Researcher: The target is a Rieske domain-containing protein from a Planctomycetota bacterium, and the binder is a 69-residue minibinder.

Target sequence: MAQEVLRVRLADHPQLARPGGAVALKGPGVVLVRGKNKGTLRAFSNVCPHKPKKGRVKVYGEDCQLRCPVHDWTWGRKGQPKGKQAKKPLRELRLVERGGEALIELG

Starting binder: SMSKKEAFAFLNRMKAKAKKGKITEKEFDRVVDVFLANGENENMMPIVHDISVLYEKQQRRAAGLPTDF

Predicted starting complex, target first:
């Protein structure tokens, strides 16, 4: 089951229509992020690279900050580490956007 | 009704076309349709993803936008 493809209807997550929007999908373990200026949709594993057993990336606030609350690591819209604490990027997942749907490779 | 072998051949042709910046929207739609018709085959996903990235770069070049997104 390592190579499951998740299909996400973008209409179910209206924050992804907005520049910089993001949503955490806890069930499949994915964070979806819309770029601020260029609109590219990206997918990441929600597993925090610092504490993979306990740490899960969540989305906070109106600016959709990507943060793991265990040690407050944060990331930018491309999964790059932000601030003084974060040292490792998020694991990016392959995503194909077509029309109102995102196809995401899990695993 | 395309066989799996024919589907891979089609996807590889579209990837070569995408590398040249020549993919149309209709061709990209067909790429995704072929992928879905083959049950989101895990060996097709890397090819389809590469095409999607190249297609987005093509669209950005046409719009005068940076392609290092």
């Amino acid at each position: 089951m390592a190579q499951e493809v998740l299909r996400v209807r973008l209409a179910d997550h209206p924050q992804l229509a907005r520049p910089g929007g993001a949503v955490a999908l806890k069930g499949p373990g994915v964070v979806l992020v819309r770029g601020k200026n260029k609109g590219t949709l990206r997918a990441f594993s929600n597993v925090c690279p610092h504490k993979p057993k306990k740490g899960r990336v969540k989305v906070y606030g109106e600016d959709c900050q990507l943060r793991c609350p265990v040690h407050d690591w944060t990331w930018g819209r491309k999964g790059q580490p932000k601030g003084k604490q974060a040292k490792k990027p998020l694991r990016e997942l392959r995503l194909v956007e077509r029309g109102g749907e995102a196809l995401i490779e899990l695993g | 009704s395309m066989s799996k072998k024919e589907a891979f051949a089609f996807l590889n042709r579209m990837k070569a076309k995408a590398k040249k910046g020549k993919i149309t929207e209709k061709e990209f739609d067909r790429v995704v349709d072929v992928f879905l018709a083959n049950g989101e085959n895990e060996n097709m996903m890397p090819i389809v993803h590469d095409i999607s990235v190249l297609y987005e770069k093509q669209q950005r070049r046409a719009a005068g936008l940076p392609t290092d997104f």

Where does the binder sit?

Modeller: Its second and third helices lie against target strands bearing V5, R7, L95, V96, R98, L103 and E105, with R94 alongside. Its C-terminal end reaches target K38, T40 and R42. Every structure and outcome we discuss is a computed prediction, with no measurement behind it.

Researcher: Each trial edits the incumbent, the best design so far. How does R60F, in the binder's third helix, fare?

Modeller: It is predicted to be very harmful. R60 lies against target K38 and hydrogen-bonds to its backbone and to T40. Phenylalanine cannot make those bonds, which may be why the variant has no reliable placement.

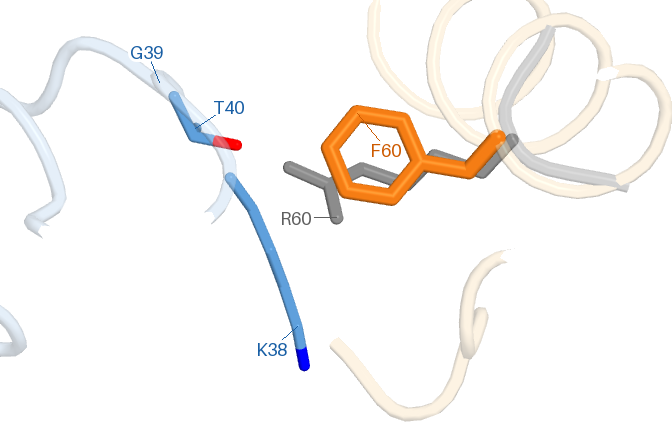
R60F laid onto the earlier pose by target K38 and T40, with the old side chain gray, the new one orange and target residues blue. Here and below, any dashes link polar atoms that lie close in one sampled model; some don't hold up in repeat predictions, and the text doesn't count them.

Researcher: What about F35G, in the second helix?

Modeller: This is also predicted to be very harmful. F35 rests on target L103, and without it the binding position becomes uncertain. Glycine probably leaves a hydrophobic gap and may weaken the helix.

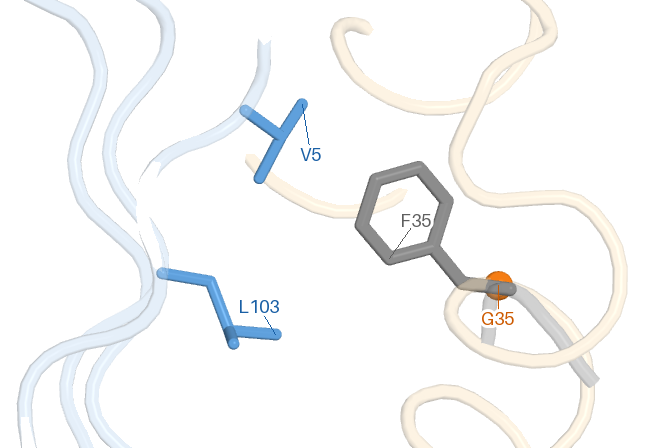
F35G laid onto the earlier pose, with target V5 and L103.

Researcher: And F69A, at the binder's tip?

Modeller: It is predicted to be harmless, but no gain, so the incumbent stays. The ring's contact with target T40 goes, while the backbone hydrogen bond to R42 survives. Binder R60 gains a bond to the N37 backbone and binder L65 meets K38, perhaps compensating.

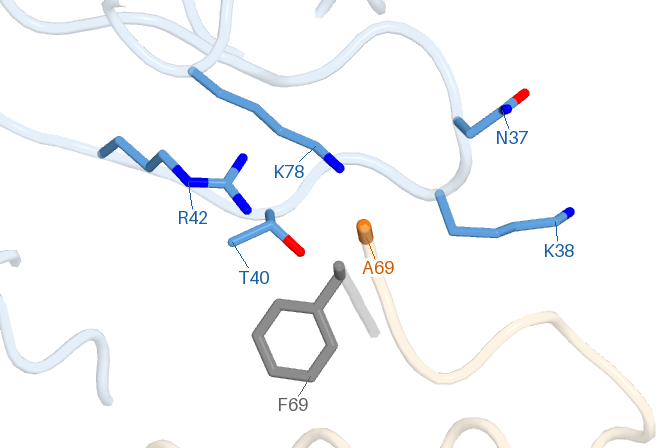
F69A with target K38, T40 and R42.

Researcher: What do F28I, E42R and P46A do together?

Modeller: The prediction is that they are very harmful. Originally, F28 in the second helix touches target R98, loop residue E42 touches Q3, and P46 in the third helix touches R94. The variant gives no trustworthy complex, and no single edit can be blamed.

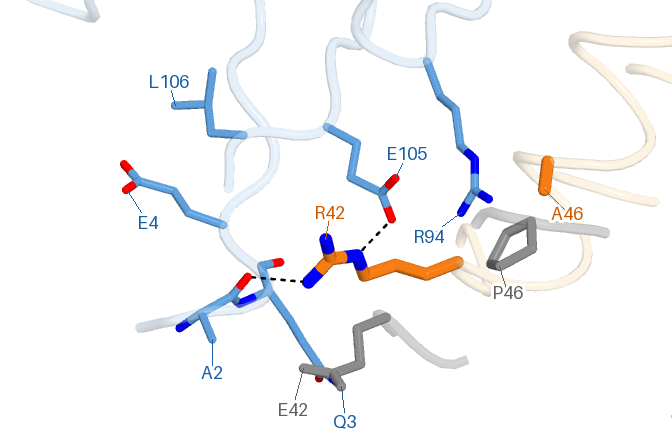
E42R and P46A with target Q3, E4 and R94.

Researcher: How about D29A, E42D and E56T?

Modeller: This set is predicted to be very harmful too, leaving the binder's position unresolved. Alanine cannot keep D29's salt bridge to target R98, aspartate shortens the side chain facing Q3, and threonine may not reach T40 as E56 does. Their effects cannot be separated.

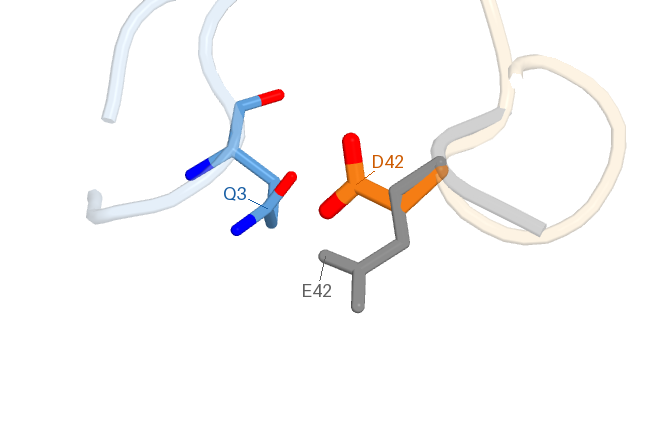
E42D laid onto the earlier pose, with target Q3.

Researcher: And E56I alone?

Modeller: Very harmful, the prediction says. E56, in the third helix, touches and hydrogen-bonds to target T40, whereas the variant has no dependable placement. Isoleucine is nonpolar and branched near the backbone, and either feature might suit this spot poorly.

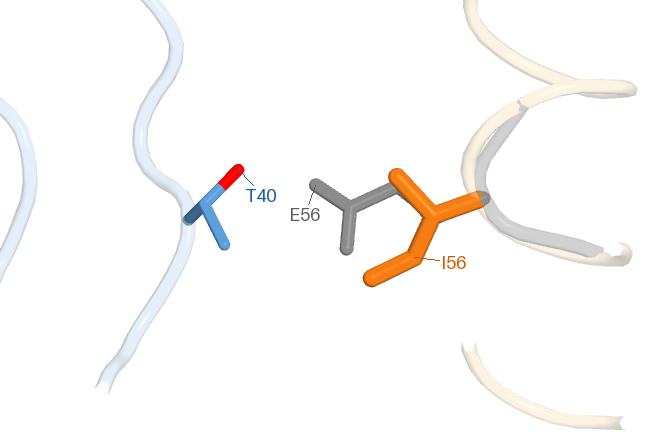
E56I laid onto the earlier pose, with target T40.

Researcher: What happens with E40M, in the loop between those helices?

Modeller: It is predicted to be helpful and becomes the incumbent. E40 touches target V5 and forms a salt bridge with R7. Methionine gives up the bridge but lies against both, and binder M45 now reaches V96. A flexible nonpolar chain plausibly suits valine and the hydrocarbon stem of arginine.

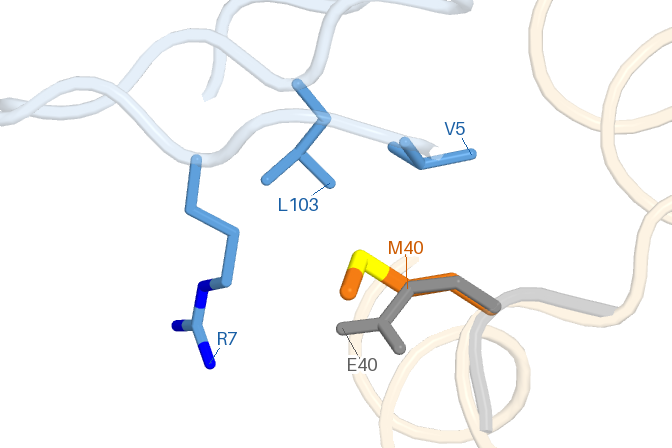
E40M with target V5, R7 and L103.

Researcher: Next is H49Y, in the third helix.

Modeller: That is predicted to be helpful as well, and joins E40M in the incumbent. Histidine contacts target R94 and L95, and tyrosine extends this to V96. Better coverage of the strand seems to outweigh losing binder F69's backbone bond to R42.

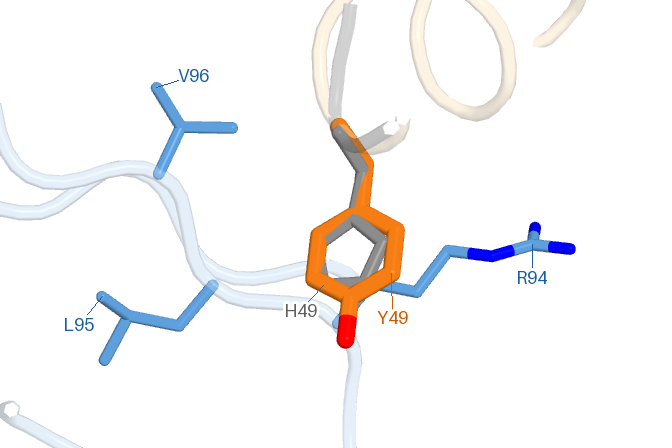
H49Y with target R94, L95 and V96.

Researcher: What does K26Q do, in the second helix?

Modeller: It is predicted to be harmless, with no real change, and is not kept. Neither lysine nor glutamine makes lasting contact with the target.

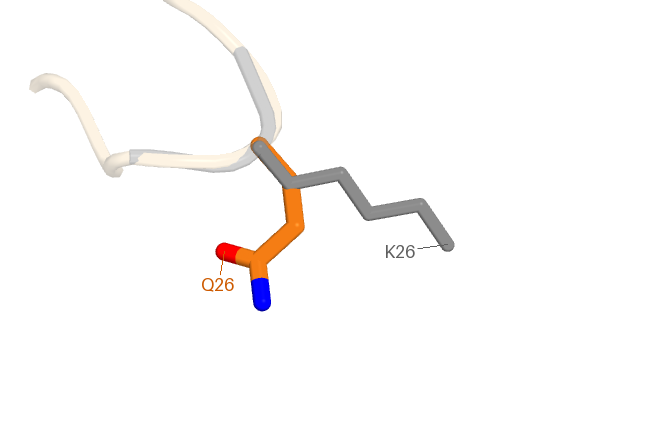
K26Q, with no target residue near enough to draw.

Researcher: And K22E, in the loop before that helix?

Modeller: This one is predicted to be very harmful. Neither residue engages the target, though binder M45 loses V96. The contacts don't explain so large a drop; reversing the charge might disturb the binder's own fold.

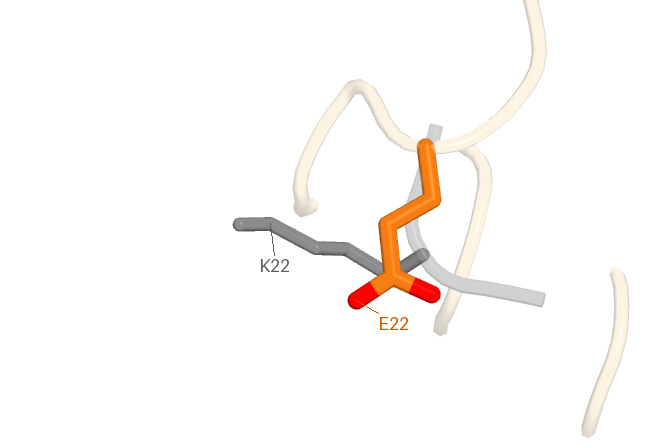
K22E, with the old binder laid onto the new pose and no target residue near enough to draw.

Researcher: How does V32I, in the second helix, turn out?

Modeller: It is predicted to be harmful. Isoleucine touches target R98 as valine does, but binder D29 loses its backbone hydrogen bond to R98, D33 loses its salt bridge there, and M45 loses V96. The extra methyl group may crowd a closely fitted spot.

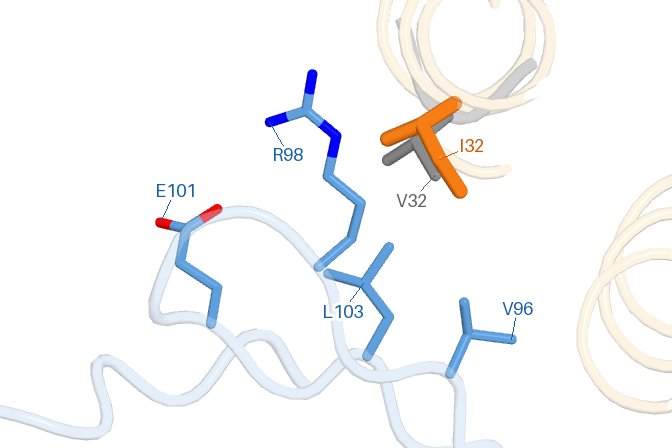
V32I with target V96, R98 and L103.

Researcher: What about M45F, Q59K and L65I together?

Modeller: They are predicted to be helpful, and all enter the incumbent. In the third helix, F45 keeps methionine's contacts with target R94, V96 and E105 and adds V5 and L103. Position 59 stays clear of the target, and I65 touches K38 as leucine did. Binder E42 gains contact with E4 and a bond to its backbone, while E56 leaves T40. A ring filling a hydrophobic patch is a plausible explanation, but this trial does not isolate it.

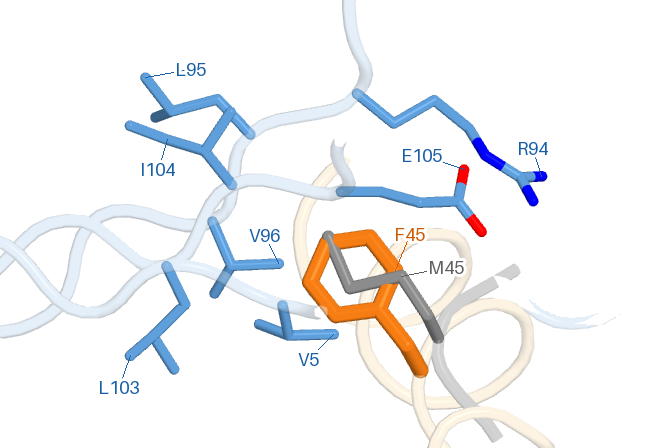
M45F with target V5, R94, V96, L103 and E105.

Researcher: Then what does F45Y do?

Modeller: It is predicted to be very harmful, so phenylalanine stays. Tyrosine touches target R94 and L95 but loses V5, V96, L103 and E105. The binder shifts: F28 leaves R98, and F35 trades V5 and L103 for V96. The added hydroxyl probably cannot be accommodated in the largely nonpolar patch.

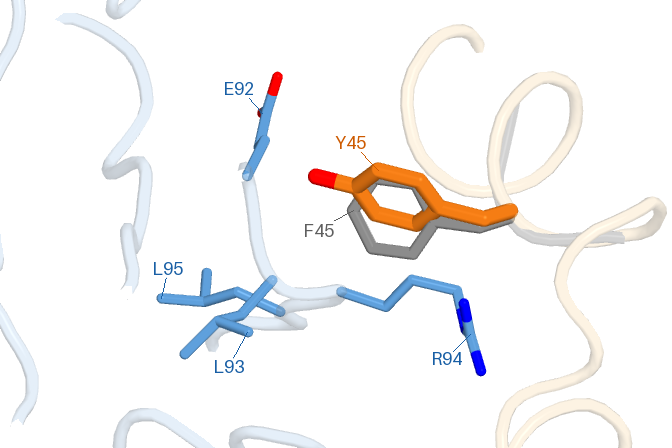
F45Y, with the old binder laid onto the new pose, by target R94 and L95.

Researcher: And E42L, in the loop?

Modeller: Harmless, according to the prediction, but no improvement, and it is not adopted. Leucine keeps target Q3 and E4 while losing A2 and the bond to the E4 backbone, and binder M40 loses R7. That hydrogen bond appears dispensable.

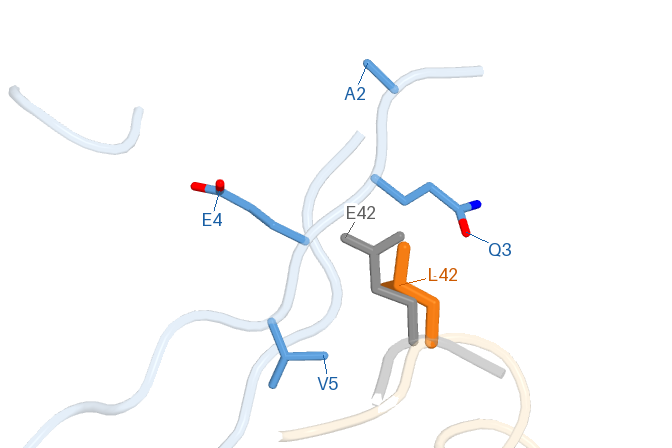
E42L with target A2, Q3 and E4.

Researcher: How about D29W, in the second helix?

Modeller: It is predicted to be harmless, leaving the incumbent in place. The salt bridge to target R98 goes, but the backbone hydrogen bond remains and the ring lies against R98 and G99. Binder I65 loses K38. The new surface contact may make up for the lost charge pairing.

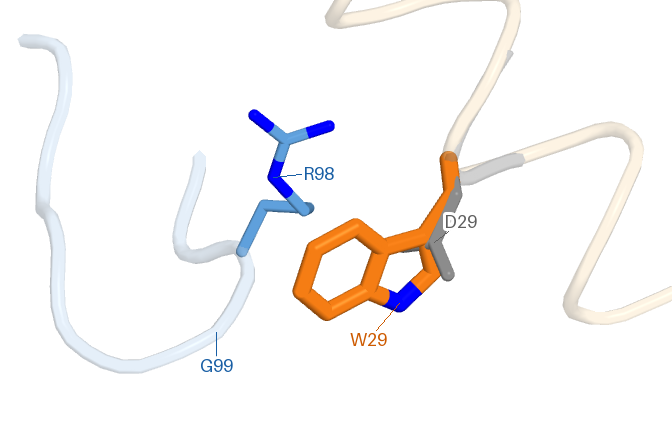
D29W with target R98 and G99.

Researcher: And F35Y?

Modeller: This is predicted to be harmless and no better, so it is not kept. F35 by now touches target V5 and L103, and tyrosine retains only L103. Binder E42 loses Q3 and E4, while E56 regains T40. Given the glycine result, bulk against L103 seems to matter more than the hydroxyl.

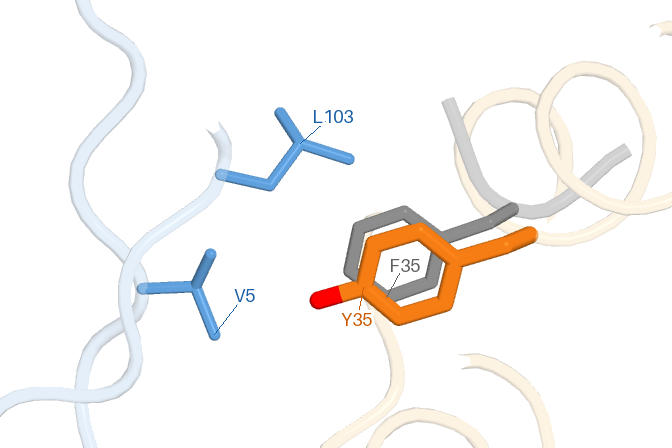
F35Y with target V5 and L103.

Researcher: Which design is best overall?

Modeller: The one carrying E40M, M45F, H49Y, Q59K and L65I. It is predicted to be far better than the start, with a confidently modelled interface.

Final binder: SMSKKEAFAFLNRMKAKAKKGKITEKEFDRVVDVFLANGMNENMFPIVYDISVLYEKQKRRAAGIPTDF

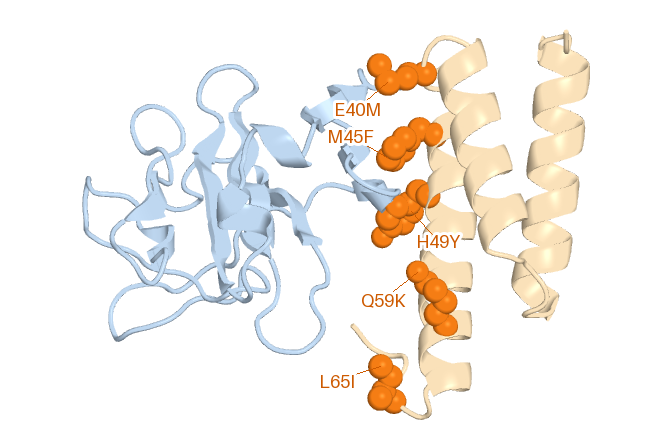
The whole final complex, with the target pale blue, the binder pale orange and side chains that differ from the start as orange spheres.

Researcher: So what does this target want from a binder?

Modeller: The predictions favor nonpolar and aromatic coverage of the strand surface around target V5, V96 and L103. On the binder, that means methionine at 40, tyrosine at 49, an aromatic ring at 35, and phenylalanine at 45, though that last arrived with other edits. Around target R98, they favor valine at binder 32, flanked by F28, D29 and D33, with tryptophan tolerated at 29. Near target K38 and T40, they favor keeping the polar binder residues R60 and E56, although E56's contact does not persist.

Binder positions 26, 42 and 69 each tolerate the single replacement tried. The predictions argue against glycine at 35, tyrosine at 45, isoleucine at 32 or 56, phenylalanine at 60, and glutamate at 22, even though that position lies away from the target.